The starting design was a helical minibinder of 79 residues, modelled against a sensory transduction regulator from Allisonella histaminiformans. It sat with its third and fourth helices against a mostly helical face of the target.

Target sequence: MAEAIRKNNKGPLFQQYLEEKNMAQAFERQQSNDSTQKMIFMTAIPVGNYRLLGTIITDNTMFVITRFHLGYVNRKDGHYDAFMHYLAEVNARHALFKMLVTEDGRVFIDSCCPFLDESFDPFSVNVTFSLVVDFLQNNYEEVLKHLDRPGDAREGISLSVN

Starting binder sequence: MDDLTLVELGELIVELGEEAKSKEEWKKIVEEFKKKSKNPGIQMLLSAVLDVIEKYDHETAIEKVKEFVDAMKEFNENQ

Folding the sequences together gives this model.
């Protein structure tokens, strides 16, 4: 009970930041009812002819994760080894984020920002998110050459694609 | 404008700030860029720029935005 008193103050503060910046309408918000107290902000990021899902994930920990869904790989495909070498190369070149693949073949970029309770800074989250968007604007066509299927924000946001 | 990198966009915003007659004029220009963008990531960064412009006098705000753009350039070059 005492350990469970930590609240996700970052989620509401980020919502307030978005409202103050007239950006709240660009994000769909989801909130979990479990003990993590996740509040997730989701939007569609135009990258060339694609619309990729970008998310900002807050919870009751000290961390905020910006996550972008890039697409899919078939882990059983003969090209998977080449994809893993590419992934390692990207991760070695970029300090801000990591590219990762899940067991079911979803490919993400994640960047993690720690904050002490009273030092939550939505500006830092904004900048981090924007820098990953910039990477995608300049590099997604190359990433896509290594994917079996591109990302599509409509799969995560349902009907909120602009 | 959505075709520009963040560094290129930042450099353009600095030039426009140097040419603007006041920070109010500069803010209006940046607000127009934000309205025209179809990319929430770019819109969020422009909101952060507007915060800087509002917080400081015109000349200081130019220096702060330029410092941020220079930091982005250094970070990108070291990636």
């Amino acid at each position: 009970m005492a350990e469970a008193i930590r609240k996700n103050n970052k989620g509401p503060l980020f919502q307030q930041y978005l409202e103050e910046k007239n950006m709240a309408q660009a994000f769909e918000r989801q909130q979990s009812n479990d003990s993590t107290q996740k509040m997730i902000f989701m939007t569609a990021i135009p990258v060339g002819n694609y619309r990729l899902l970008g998310t900002i994930i807050t919870d009751n920990t000290m961390f905020v994760i910006t996550r972008f869904h890039l697409g899919y790989v078939n882990r059983k495909d003969g090209h998977y080894d080449a994809f893993m070498h590419y992934l390692a190369e990207v991760n070695a070149r970029h300090a801000l984020f990591k590219m990762l693949v899940t067991e079911d073949g979803r490919v993400f970029i994640d960047s993690c920002c720690p904050f002490l309770d009273e030092s939550f800074d939505p500006f830092s989250v904004n900048v981090t998110f924007s820098l990953v968007v910039d990477f995608l604007q300049n590099n997604y066509e190359e990433v896509l050459k290594h994917l079996d299927r591109p990302g599509d924000a409509r799969e995560g946001i349902s009907l909120s694609v602009n | 404008m959505d075709d520009l990198t963040l560094v290129e966009l930042g450099e353009l915003i600095v030039e426009l700030g140097e040419e603007a007659k006041s920070k109010e004029e500069w803010k209006k220009i940046v607000e127009e860029f934000k309205k025209k963008s179809k990319n929430p990531g770019i819109q969020m960064l422009l909101s952060a720029v507007l915060d800087v412009i509002e917080k400081y006098d015109h000349e200081t705000a130019i220096e702060k935005v330029k410092e941020f753009v220079d930091a982005m350039k250094e970070f990108n070059e070291n990636q």

On binder helix 3, M44 lay among target L18, M23, F27 and N126, while D51 formed a salt bridge with target K21. Helix 4 covered target L96, V127 and L131, and helix 1 reached target D134. All structures and outcomes described here are computed predictions, plausible but untested by experiment.

The first change, F75T, pushed predicted binding upward. On binder helix 4, the phenylalanine had rested against target L96. Threonine instead touched target F135, and its backbone hydrogen-bonded to target H94. The pose also adjusted, bringing binder D51 to target Y17 and F123, so the smaller residue may have helped the whole binder settle. The change was kept.

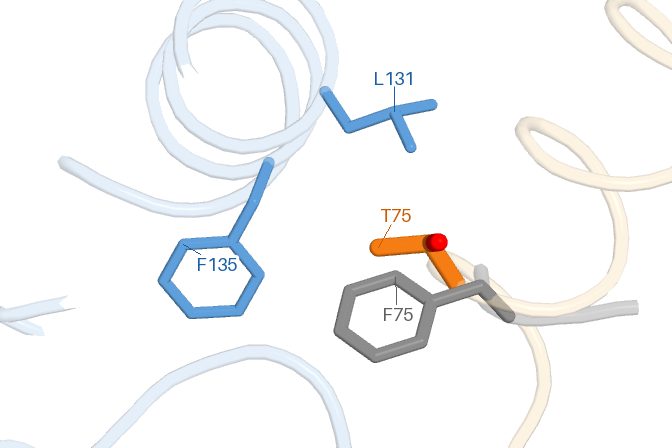
F75T near target L131 and F135, with the old binder laid onto the new pose, the old side chain in gray, the new in orange and target residues in blue. Throughout, dashed lines are the polar contacts of just the one model drawn; only those that persist from model to model count as bonds in the text.

V7L, in binder helix 1, strengthened modelled binding and was carried forward. Valine had only grazed target D134, whereas the leucine backbone hydrogen-bonded to it. Neighbouring binder L6 also gained contacts, including with target S130 and Q137, which suggests that the benefit came from how the start of the helix was seated.

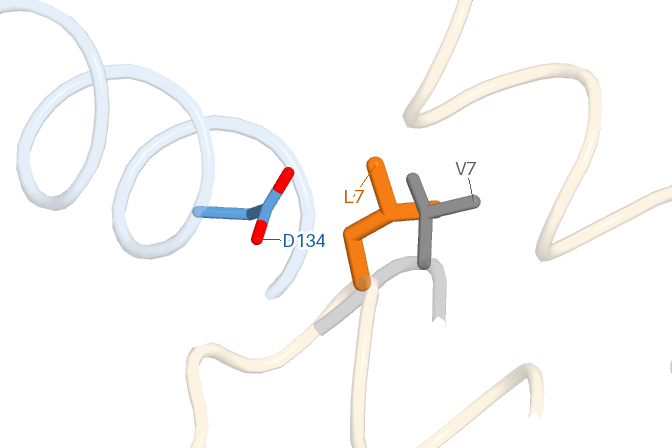
V7L beside target D134.

Predicted binding after S47V was better than that of the best design so far. On binder helix 3, serine had contacted only target K21, while valine reached Y17 and M23 as well. An aromatic ring, a methionine and the carbon stem of a lysine make a greasy patch, which probably suits a small nonpolar residue. Valine was retained.

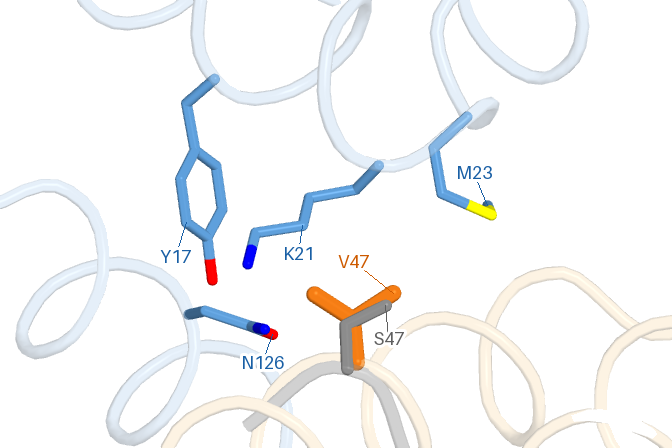
S47V among target Y17, K21, M23 and N126.

For V52I, the prediction was essentially no change in affinity. Both side chains lay against target F123 from binder helix 3, and the extra carbon found no new partner. The next design was built with valine still in place.

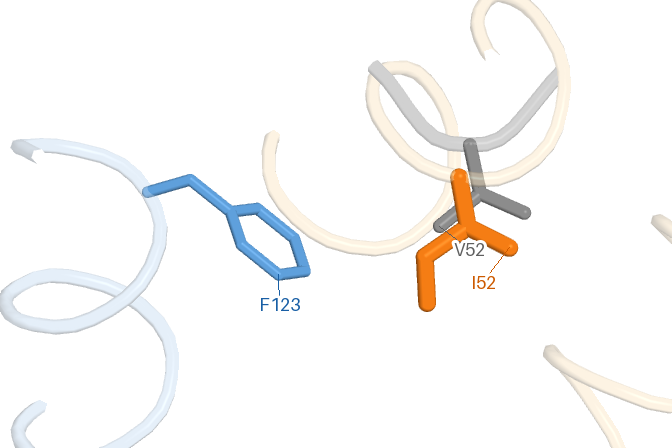
V52I beside target F123.

Against the target, the V47E design was predicted to perform far worse than the best design so far. Glutamate formed a salt bridge with target K21 but lost Y17, and binder M44 came away from target L18. The charge pair apparently could not repay the cost of putting a carboxylate on this nonpolar patch, and valine stayed.

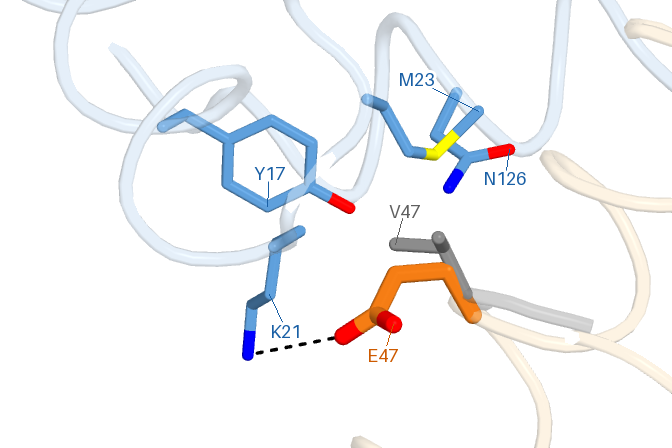
V47E among target Y17, K21, M23 and N126.

The computed effect of F68L on affinity was beneficial, and the change was kept. On binder helix 4, phenylalanine had touched target V127 and L131, while leucine touched only V127. Binder L6 regained a backbone hydrogen bond to target D134. A less bulky side chain may have let the helices fit together more comfortably.

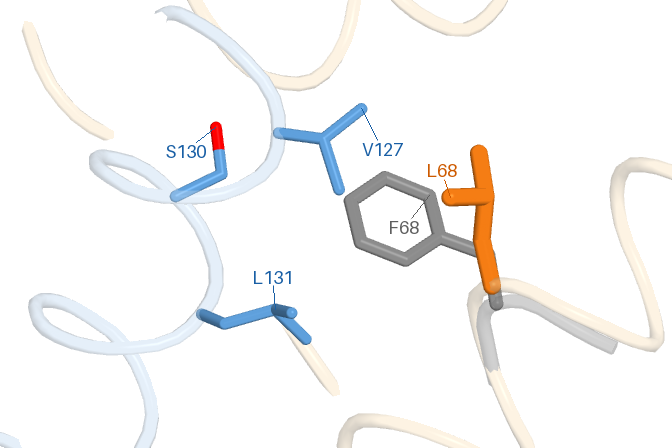
F68L near target V127, S130 and L131.

V47N pushed predicted binding sharply downward and was dropped. Of valine's three target partners, asparagine kept K21 and lost Y17 and M23, and binder M44 again parted from target L18. With serine, glutamate and asparagine all behind valine, polarity seemed to be the shared problem.

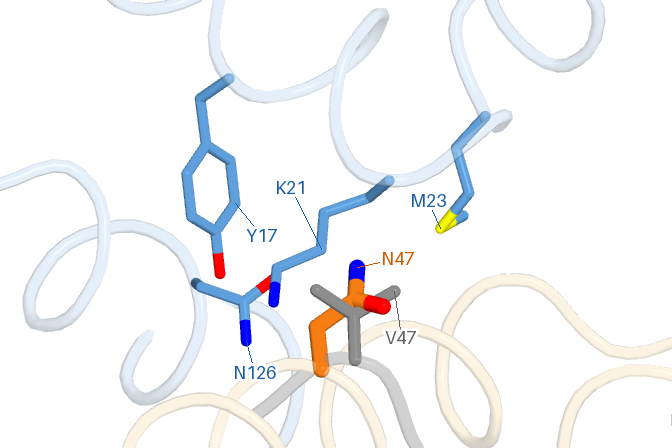
V47N among target Y17, K21, M23 and N126.

P40V, at the start of binder helix 3, left modelled binding about as it was. Proline had touched target A26, and valine added F27, T43 and I45, though binder L68 lost target V127. The wider local contact brought no net benefit, so proline remained.

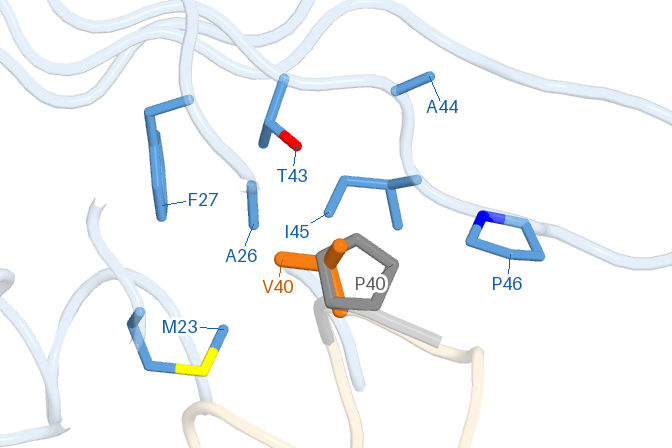
P40V near target A26, F27, T43 and I45.

After D51E, expected binding was on par with that of the best design so far. Glutamate preserved this helix 3 position's hydrogen bond to target Y17 and its contact with F123. It lay against target Y17 and K21 but no longer made the salt bridge, which looked like an even trade. Aspartate stayed.

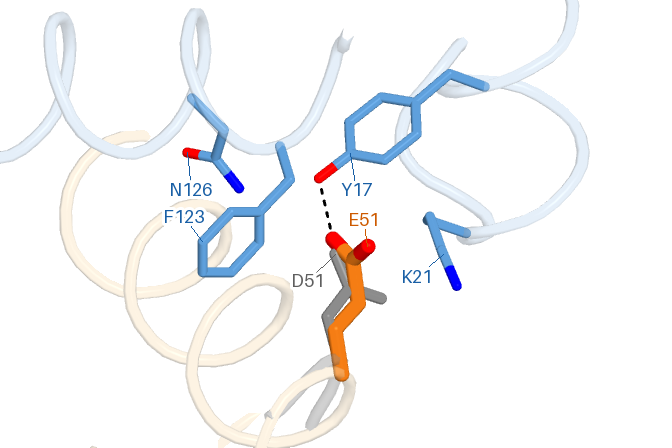
D51E among target Y17, K21, F123 and N126.

For N39M and M72N together, the prediction was a large loss of affinity. In the binder loop before helix 3, N39 had rested on target P46, which methionine only brushed. On helix 4, M72N replaced packing against target L131 and D134 with hydrogen bonds to the L131 backbone and to D134. Binder L6 also lost several contacts. Poorer packing at either site could have been responsible, and neither change was kept.

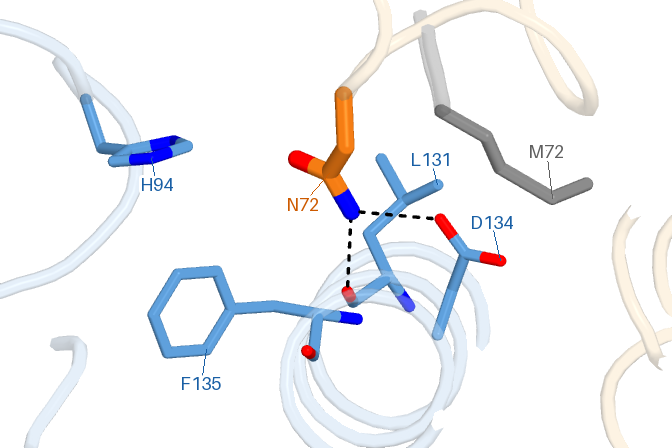
M72N near target H94, L131, D134 and F135.

The Q43L design performed far worse in the predictions than the best design so far and was set aside. On binder helix 3, glutamine had lain against target M23, which leucine scarcely reached. Binder K34 also lost target M23, and binder M44 lost target L18. Leucine branches closer to the backbone, and that shape may have disturbed this cluster despite being more hydrophobic.

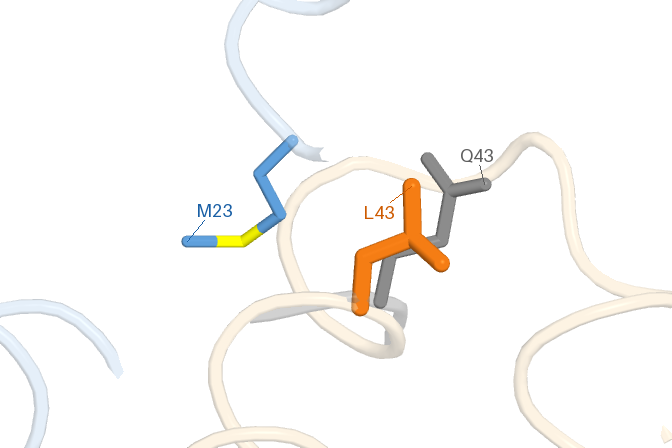
Q43L beside target M23.

The expected effect of A48M on affinity was detrimental. Alanine on binder helix 3 had faced target F123, and methionine kept that contact while adding V127. The contacts alone did not explain the loss, although a long side chain may have been crowded there. Alanine was retained.

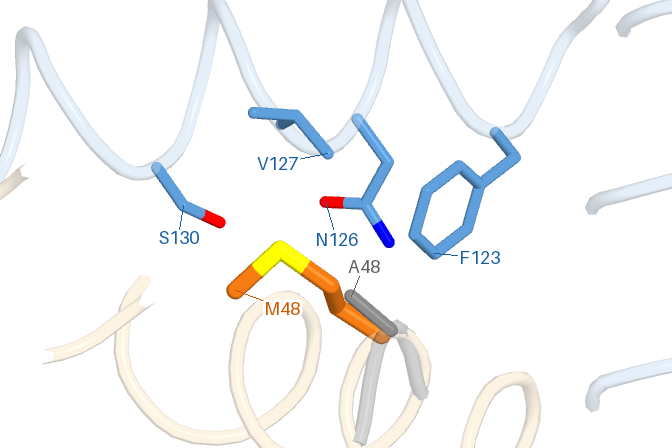
A48M near target F123, N126, V127 and S130.

Together, V52I and N78G moved predicted binding upward, and both were carried forward. Binder I52 stayed on target F123. In the binder's tail, glycine gave up asparagine's packing against target R93, while neighbouring Q79 gained a hydrogen bond between its backbone and that of R93. Glycine's flexibility may have allowed this. V52I alone had been neutral in an earlier design, but N78G was never tried alone, so the gain belonged to the pair.

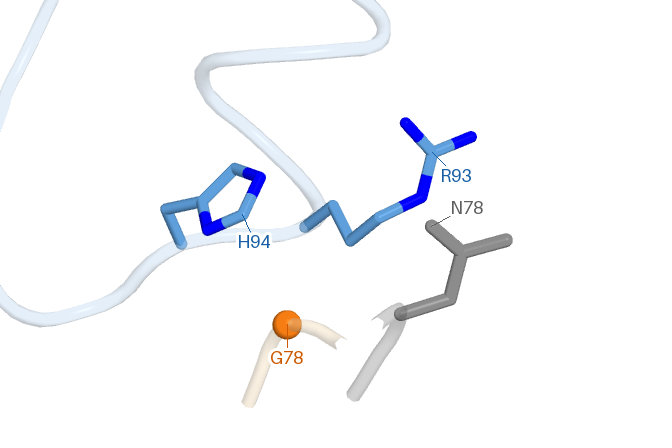
N78G beside target R93 and H94.

I42K in binder helix 3, combined with T75I in helix 4, weakened modelled binding. Binder I42 had had no stable target partner, and lysine only skimmed target Q137. Binder I75 met target L96, L131 and F135 but lost the backbone hydrogen bond to H94, while binder L6 and L68 also lost contacts. Either the new charge or the added bulk could have been the cause, and both were discarded.

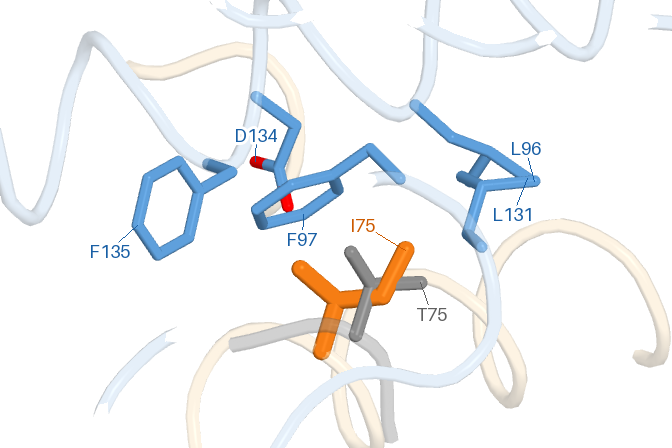
T75I near target L96, F97, L131, D134 and F135.

With Q79I, predicted binding was level with that of the best design so far. The binder's last residue gained contact with target A95 and kept its hydrogen bond to target R93. That bond joined two backbones, which may be why the side chain mattered little. Glutamine remained.

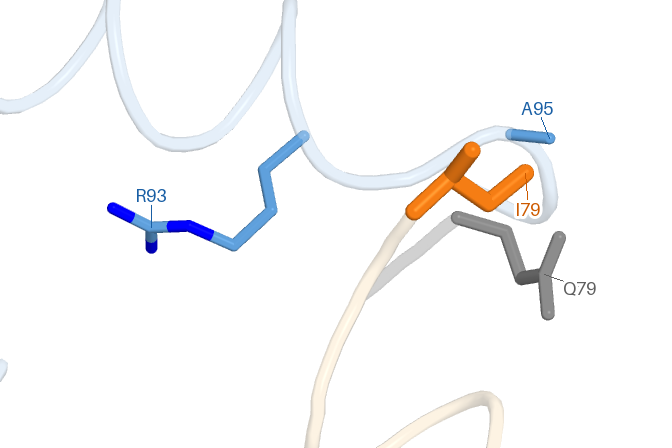
Q79I beside target R93 and A95.

For T75V, the computed outcome was no real change in affinity. Valine, close to threonine in size and shape, kept the backbone hydrogen bond to target H94 and added contact with L96 and F135, while binder A71 lost target L131. Compact size therefore seemed more important here than the hydroxyl. Threonine stayed.

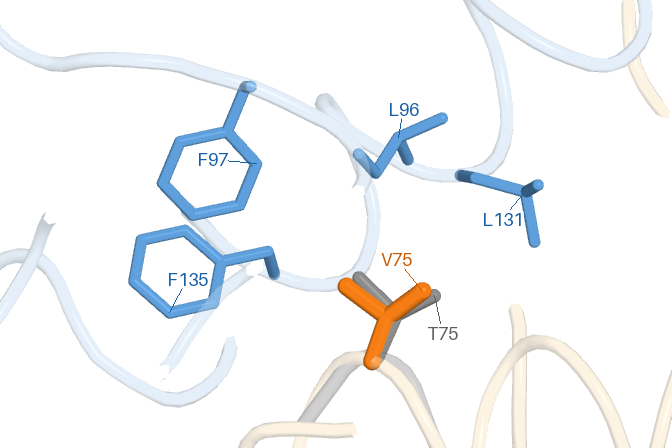
T75V near target L96, F97, L131 and F135.

The P40M design was predicted to fare far worse against the target than the best design so far, and was dropped. Where proline had touched only target A26, methionine also reached M23, T43 and I45, so lost contacts did not account for the result. Since valine had been tolerated, the likelier difficulty was fitting a long, flexible side chain at the start of helix 3.

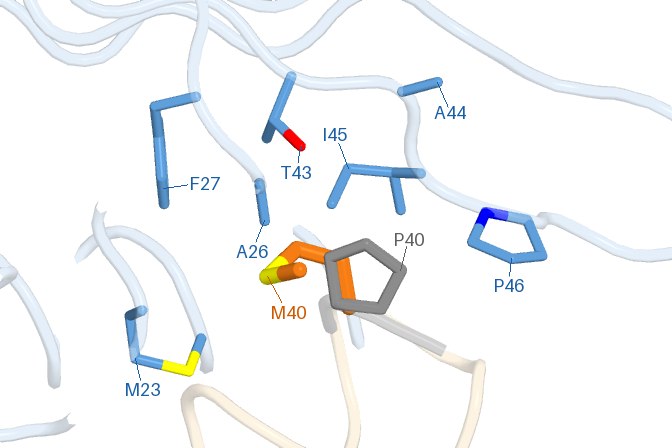
P40M near target M23, A26, T43 and I45.

The best design overall carried V7L, S47V, V52I, F68L, F75T and N78G. It was predicted to bind far better than the starting design, and its interface was modelled with confidence.

Final binder sequence: MDDLTLLELGELIVELGEEAKSKEEWKKIVEEFKKKSKNPGIQMLLVAVLDIIEKYDHETAIEKVKELVDAMKETNEGQ

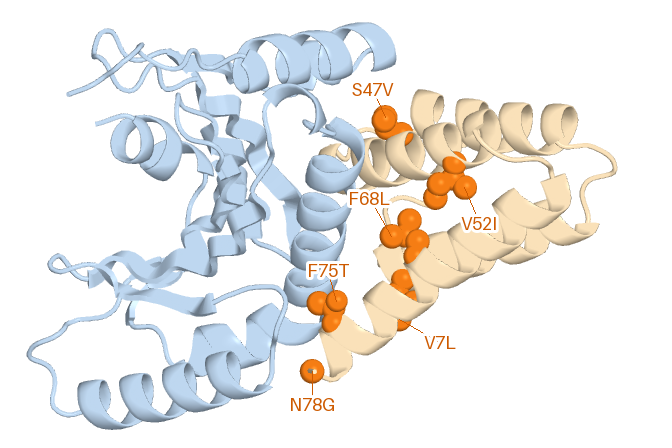
The whole final complex, with the target in pale blue, the binder in pale orange and side chains that differ from the start as orange spheres.

For this target, the predictions favored a closely fitted binder helix 3. M44 sat among target L18, M23, F27, N126 and F129, though it was never varied. Binder position 47 did best with nonpolar valine against target Y17, K21 and M23, position 48 with small alanine against target F123, and position 43 with glutamine beside target M23. Either acidic residue served at binder position 51, and either proline or valine at 40.

On binder helix 4, the predictions favored leucine over phenylalanine at 68 and compact threonine or valine at 75, with M72 left against target L131 and D134. Backbone hydrogen bonds held both ends of the binder, from L6 and L7 to target D134 and from the glycine-containing tail to target R93. The binder changes to avoid were polar residues at 47, leucine at 43, methionine at 40 or 48, and the pairs N39M with M72N and I42K with T75I. Touching more of the target did not by itself improve predicted binding.